# Side-chain swaps in a minibinder for a hemerythrin-like protein

Our target was a hemerythrin-like domain-containing protein from Intrasporangiaceae.

Target sequence: MDEDFRTHLEHVSAARAELGDSMRALQDALALPLGLPVWGRRVRAALTELAHDLREHVELTESPGGLYADIGATAPRLASGVDAQLADHVFFVDEVERLLQERDDGIPRAGLGQHREELTALLWRGGGPPAWVGPDLRGL

Starting binder: PSPEDRELRDRYFQLLFIYFRFQKSENELLKRAFAEPLEKTSDPEDREEILKQAKKVFGPYSDDFKSILKRARER

In silico complex, binder last:
Amino acid sequence: MDEDFRTHLEHVSAARAELGDSMRALQDALALPLGLPVWGRRVRAALTELAHDLREHVELTESPGGLYADIGATAPRLASGVDAQLADHVFFVDEVERLLQERDDGIPRAGLGQHREELTALLWRGGGPPAWVGPDLRGL
Amino acid sequence: PSPEDRELRDRYFQLLFIYFRFQKSENELLKRAFAEPLEKTSDPEDREEILKQAKKVFGPYSDDFKSILKRARER
Repeated sequence: MDEDFRTHLEHVSAARAELGDSMRALQDALALPLGLPVWGRRVRAALTELAHDLREHVELTESPGGLYADIGATAPRLASGVDAQLADHVFFVDEVERLLQERDDGIPRAGLGQHREELTALLWRGGGPPAWVGPDLRGL
Repeated sequence: PSPEDRELRDRYFQLLFIYFRFQKSENELLKRAFAEPLEKTSDPEDREEILKQAKKVFGPYSDDFKSILKRARER
């Protein structure tokens, strides 16, 4: 195995674990009763940590010397998969930052309902939410 | 809870869906990226290193790792 590829995988694996942890923290915060004052504080804290972990993952993968550049150089037939992943990175970062700004403004932005349906259709291919998504989420 | 609170909760739940798409897409990319060197090497030590790294990335019980392991054994 190429040593650069191994090094990238080790860094990205750690970043994936951190990103998974921040997503779990967000899920836990969202499970709190909506009427509790702590709900908004926990959700904002989780979203802030998610933004940090997501940006770290994006840097480790998208940097010129990062994992995706190495994949593109060593396996050129995977270039379209890399491009698709880059597009998903932009989409994910944009949505996290938009929600953080809306939370800070206190003013909801239009479009989440329609966007949610499109994402649900794309994400739940083959039968619904994963098992770690709680029962309260499965109706989405 | 107000309708606005419920709408805000739904907006944050959409991040979970985005995360799942992001993870599934990256797992497919990485699974193919592991398959490339597995197809090209006959060195048993190199194959074991590739499998070790795939196990770290996907976990030992994931369908993605099991698929890579099955492919390596068939070769």

Every structure and outcome you will meet here was computed, so treat them as informed guesses rather than measurements.

## Trial 1: R11P

For R11P, predicted binding was steady, and the starting design remained the incumbent, our best so far. The binder's Arg11 had paired with target Glu102 and leaned on Leu99 and Leu112, but also sat near the like-charged Arg98. Proline merely grazed Leu99. Perhaps losing an attraction and a repulsion together evened out.

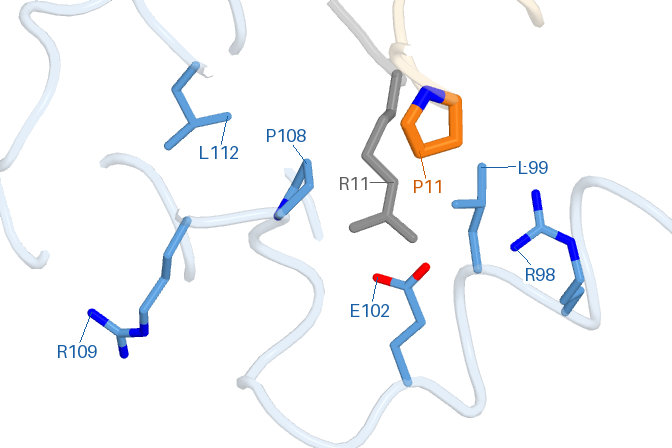
R11P beside target Arg98, Leu99, Glu102 and Leu112, with the old side chain gray, the new one orange and target residues blue. Here and below, any dashes link polar atoms that lie close in one sampled model; some don't hold up in repeat predictions, and the text doesn't count them.

## Trial 2: L29F

When L29F was applied, the modelled interface strengthened, giving us a new incumbent. Leu29, on the binder's first helix, had nestled against target Tyr68, Ile71, Gly81 and Val82. Phenylalanine kept those neighbors and reached Gln85. Glycine leaves room on a helix surface, and the broad ring probably filled it better, outweighing the hydrogen bonds lost from binder Phe22 and Glu26.

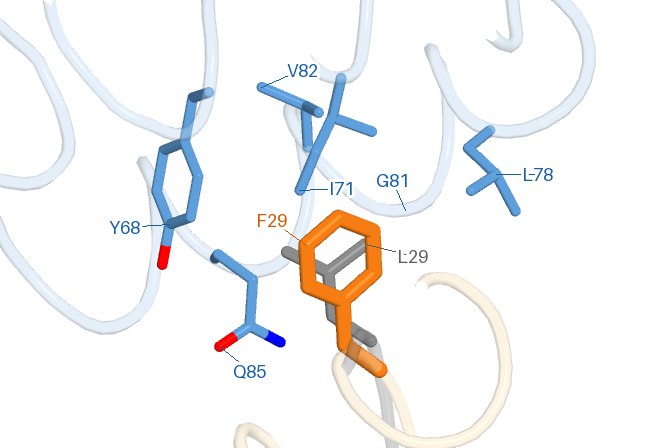
L29F among target Tyr68, Ile71, Gly81, Val82 and Gln85.

## Trial 3: F13L

The computed verdict on F13L was inconsequential, so we kept phenylalanine. In the incumbent, that ring only brushed target Leu30 and Leu137. Leucine settled against both more firmly, but apparently either hydrophobic side chain would do.

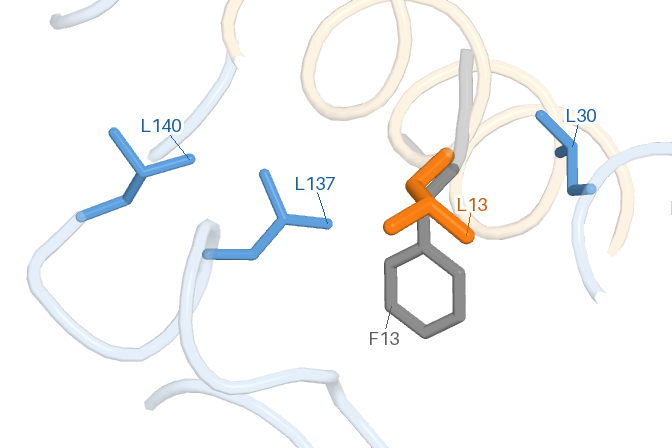
F13L near target Leu30, Leu137 and Leu140.

## Trial 4: P3Y

With P3Y, predicted binding held level with the incumbent, and the swap was dropped. Neither proline nor tyrosine, out near the binder's N-terminus, made lasting contact with the target.

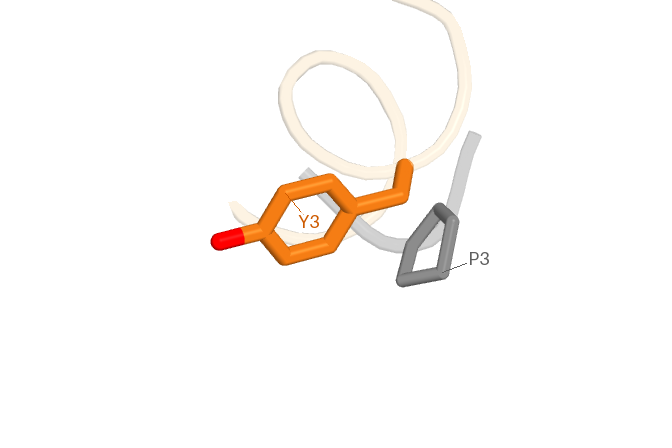
P3Y, with the old binder laid onto the new pose and no target residue close enough to draw.

## Trial 5: E7I and R32E

The model said E7I with R32E left the interface about as strong, so the incumbent stayed. Binder Glu7 had touched target Leu112, whereas isoleucine found no regular partner. Arg32 had rested on target Leu78, and glutamate instead formed a salt bridge with Arg77. But notice that binder Glu39 lost its own bridge to that arginine. We may simply have traded one acid for another.

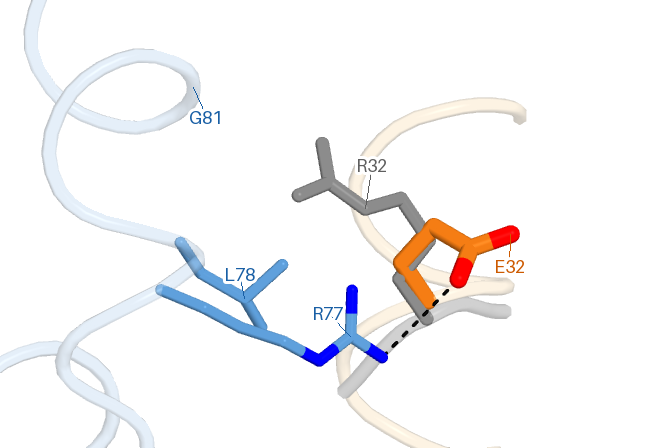
R32E beside target Arg77, Leu78 and Gly81.

## Trial 6: Y12Q and F29L

Together, Y12Q and F29L made predicted binding weaker, and we kept neither. Binder Tyr12 had spread across target Leu30, Trp39, Val43, Leu47 and Leu99, while polar glutamine held only Leu30 and Leu99. Leucine at 29 gave up the ring's contact with Gln85, although Glu26 recovered hydrogen bonds. Since this undid an earlier gain, we could not pin the decline on glutamine.

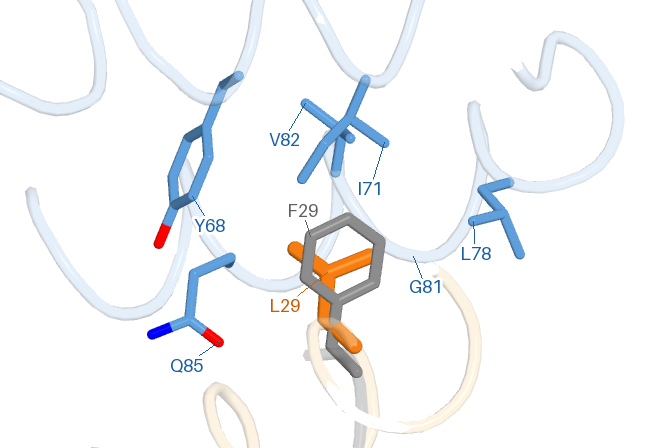
F29L among target Tyr68, Ile71, Leu78, Gly81, Val82 and Gln85.

## Trial 7: R21K and F29I

For R21K with F29I, modelled binding was lower, so the incumbent stood. Binder Arg21 had hydrogen-bonded to the backbone of target Leu123, but lysine just skimmed Leu122. Isoleucine at 29 kept Gly81, Val82 and Gln85 while losing Tyr68 and Ile71. A short, branched side chain plausibly could not span that patch, though either swap might have contributed.

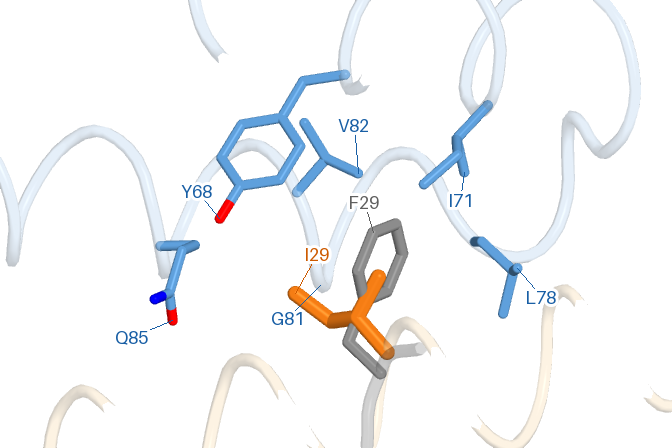
F29I with target Tyr68, Ile71, Gly81, Val82 and Gln85.

## Trial 8: E36D

When E36D was applied, predicted binding persisted essentially unchanged, and glutamate stayed. Binder Glu36 had lain against target Ala75 and formed a salt bridge with Arg77. Aspartate, one carbon shorter, hardly reached them or Thr74, suggesting that this bridge carried little weight.

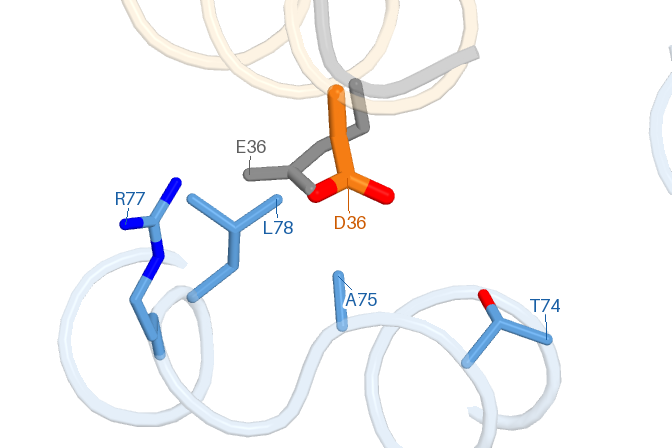
E36D near target Thr74, Ala75 and Arg77.

## Trial 9: R9K and D10N

R9K with D10N came out as inconsequential in the predictions, and we passed over both. Lysine kept binder Arg9's contacts with target Leu34 and Trp39 and added a hydrogen bond to the Leu30 backbone. Neutral asparagine lost Asp10's salt bridge to target Arg116, while binder Arg11 gained one to Glu95. These polar exchanges may have cancelled.

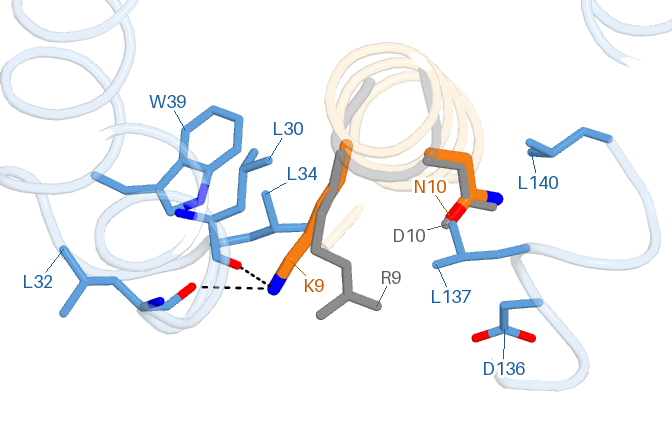
R9K and D10N near target Leu30, Leu34, Trp39 and Leu140.

## Trial 10: E39S and K56L

With E39S and K56L, computed binding held steady, leaving the incumbent in place. Serine lost binder Glu39's bridge to target Arg77. On the binder's second helix, Lys56 had paired with target Glu10; leucine instead lay against Arg6, Leu9 and Glu10, preserving a backbone hydrogen bond to Ser13. So either the bridges mattered little or the new packing compensated.

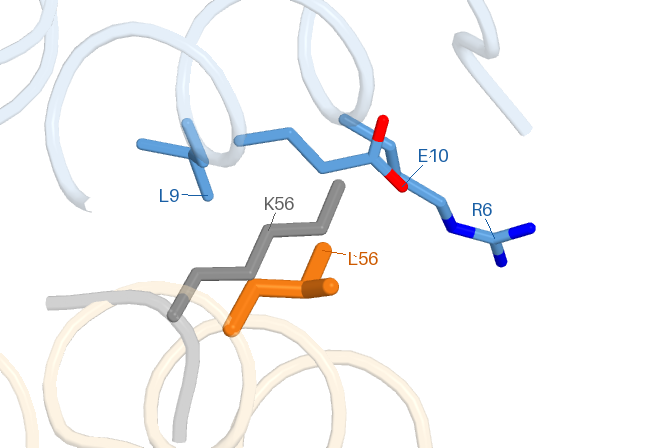
K56L beside target Arg6, Leu9 and Glu10, with the old binder laid onto the new pose.

## Trial 11: E36S

The model said E36S left binding about the same, so we did not adopt it. Serine scarcely met target Arg77, and the salt bridges from binder positions 36 and 39 both disappeared. As with aspartate, little followed, perhaps because water competes well for such charges.

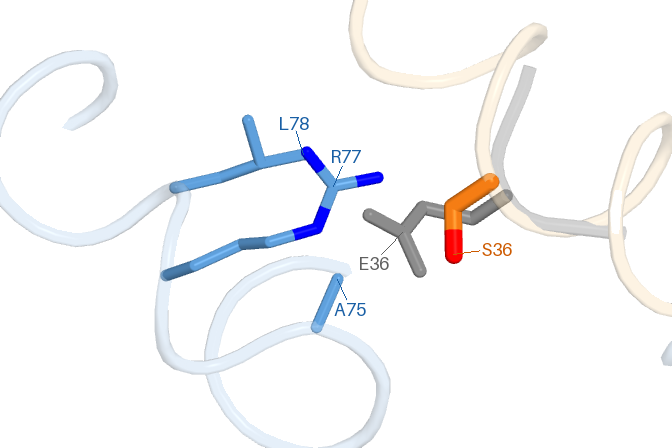
E36S near target Ala75, Arg77 and Leu78.

## Trial 12: R11L and V57L

R11L with V57L made predicted binding weaker, and both were discarded. Leucine at binder position 11 lost the bridge to target Glu102 but lay along Leu99, Leu112, His115 and Arg116. On the second helix, leucine pressed on target Ser13 and Arg16, which Val57 had only brushed. These contacts do not explain the decline, especially since proline had shed the same bridge harmlessly.

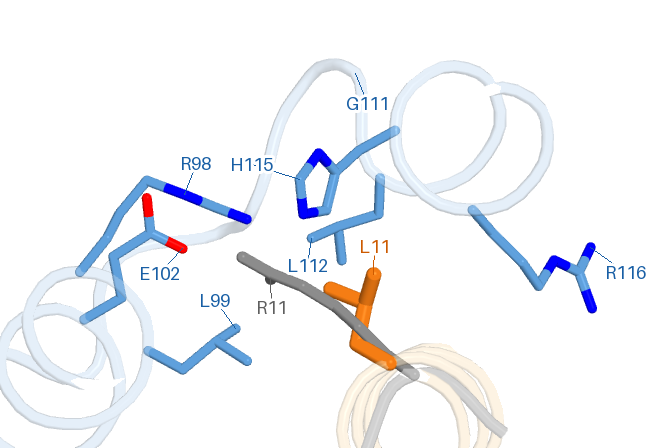
R11L among target Leu99, Glu102, Leu112, His115 and Arg116.

## Trial 13: R11M and F13K

For R11M with F13K, expected binding was steady, and the incumbent remained. Methionine also lost the Glu102 bridge and touched the same target residues as leucine had. Lysine traded binder Phe13's faint contacts with target Leu30 and Leu137 for Leu140. Tolerating methionine cast some suspicion on V57L in the previous trial, without settling the matter.

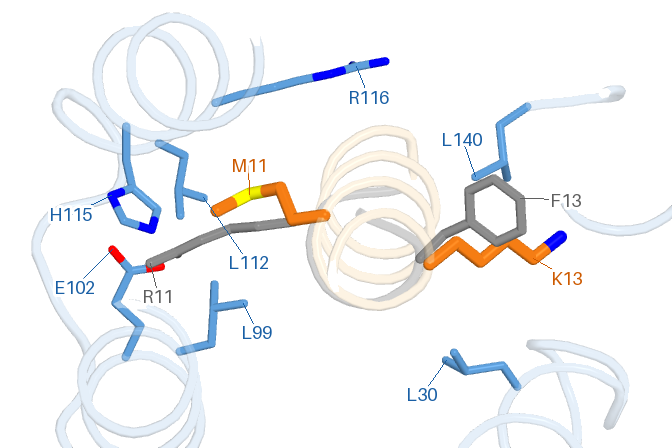
R11M and F13K near target Leu99, Leu112, His115, Arg116 and Leu140.

## Trial 14: Y12L and L30M

When Y12L and L30M were applied, the modelled interface weakened sharply, and we rejected the pair. Leucine at binder position 12 kept target Leu30, Val43 and Leu47 and gained Leu26, but lost tyrosine's contacts with Trp39 and Leu99. Methionine at binder position 30 settled on target Leu67, which leucine had just grazed. Poorer coverage around Trp39 may have hurt, but the contacts hardly account for so large a drop.

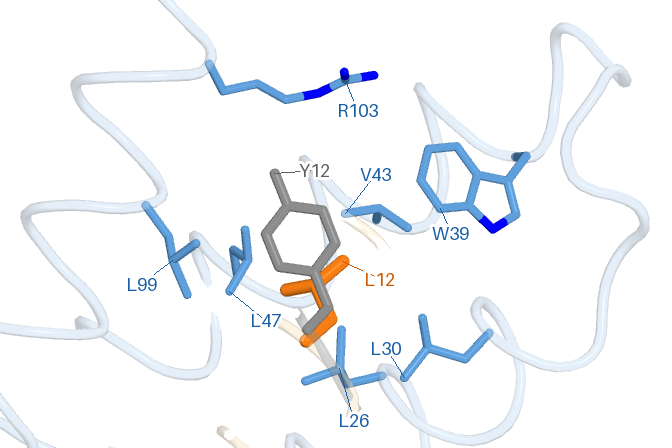
Y12L among target Leu26, Leu30, Trp39, Val43, Leu47 and Leu99.

## Trial 15: R9L and Y12A

The predicted verdict on R9L with Y12A was beneficial, and this became the incumbent. Binder Arg9 had rested on target Leu34 and Trp39; leucine sat against Trp39 and Leu137, a suitably greasy setting. Alanine, in place of the wide-reaching Tyr12, touched only target Leu26 and Leu30.

How could less side chain be better? Well, the pose shifted. Binder Leu8 now reached target Gly40 and Val43, and Asp5 met Trp39. Alanine may have let the helix reseat so that its neighbors covered tyrosine's old ground, in a way the larger glutamine and leucine did not. Neither swap was tried alone, so the credit belongs to the pair.

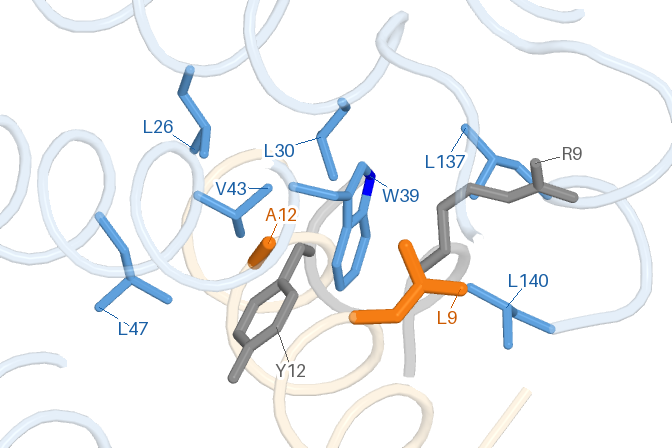
Y12A and R9L among target Leu26, Leu30, Trp39 and Leu137.

## Trial 16: L8A and R11M

With L8A and R11M, predicted binding held level with the incumbent, so neither was retained. Alanine kept target Trp39 but surrendered binder Leu8's contacts with Gly40, Val43 and Arg44. Methionine removed Arg11's like-charge encounter with target Arg44, kept Leu99, and added Leu47 and Arg103. A loss at one position may have offset a gain at the other.

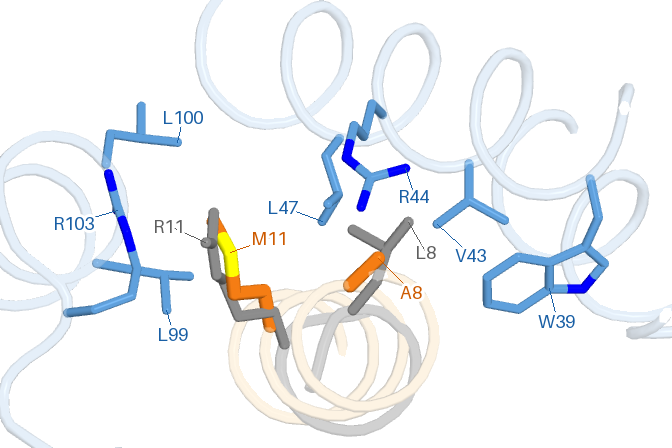
R11M and L8A near target Trp39, Val43, Arg44, Leu47, Leu99 and Arg103.

## Trial 17: F13E and P37Q

The model said F13E with P37Q weakened the interface, and the incumbent stayed. Binder Phe13 had by now come to rest on target Leu123 and Leu140; glutamate lost both and only grazed Leu30. Glutamine at 37 leaned on target Phe5 more than proline had, and the pose shifted again. An acid probably suited those leucines poorly, though lysine had been tolerated in the earlier pose and P37Q could share the blame.

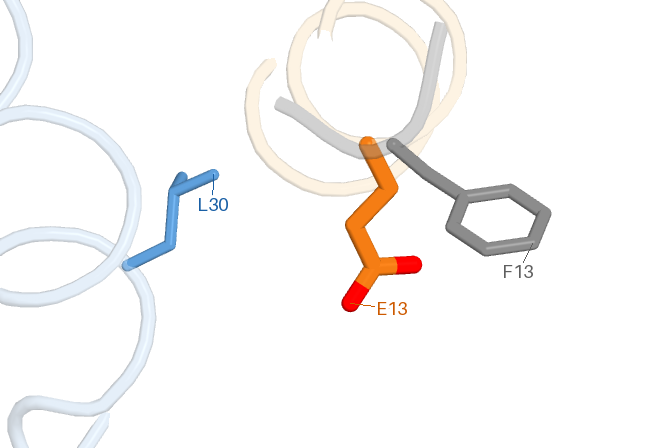
F13E beside target Leu30, with the old binder laid onto the new pose.

## The resulting design

The best design came from trial 15 and carried R9L, Y12A and L29F. Its predicted binding was far better than the starting binder's, with a confidently modelled interface.

Final binder: PSPEDRELLDRAFQLLFIYFRFQKSENEFLKRAFAEPLEKTSDPEDREEILKQAKKVFGPYSDDFKSILKRARER

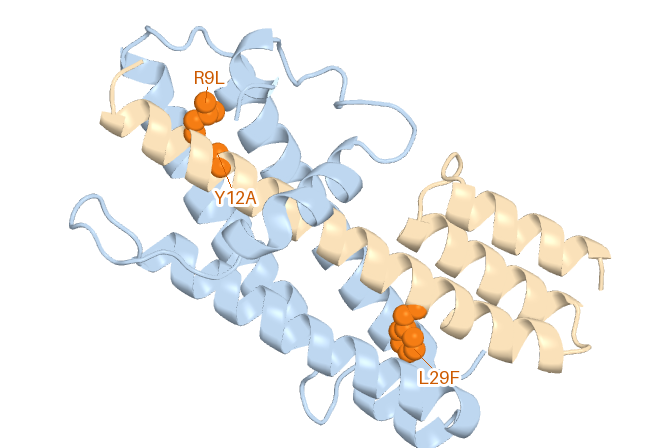
The whole final complex, with the target pale blue, the binder pale orange and side chains that differ from the start as orange spheres.

## What this target wants

So what did the predictions favor? Chiefly, a long hydrophobic face on the binder's first helix. The best-supported choice was phenylalanine at 29, spanning target Tyr68, Ile71, Gly81, Val82 and Gln85. Further back, they favored leucine at 9 together with alanine at 12, with binder Leu8 and Leu9 against target Trp39 and Phe13 against Leu123 and Leu140.

Between these sites, binder Leu15, Ile18, Tyr19 and Phe22 lay against target leucines, Met23 and Phe92, while Ser25, Glu26 and Asn27 made polar contacts with target Gln85, Arg16 and His57. None was swapped, so their importance is inferred from the structure alone.

The predictions were largely indifferent to binder position 3 and to the salt bridges with target Arg77, and accepted several side chains at 11. They leaned against smaller aliphatics at 29, glutamine or leucine at 12, glutamate at 13 in the final pose, and possibly leucine at 57, though each warning came from a paired swap. Overall, they favored well-fitted nonpolar side chains over rearranged surface charges.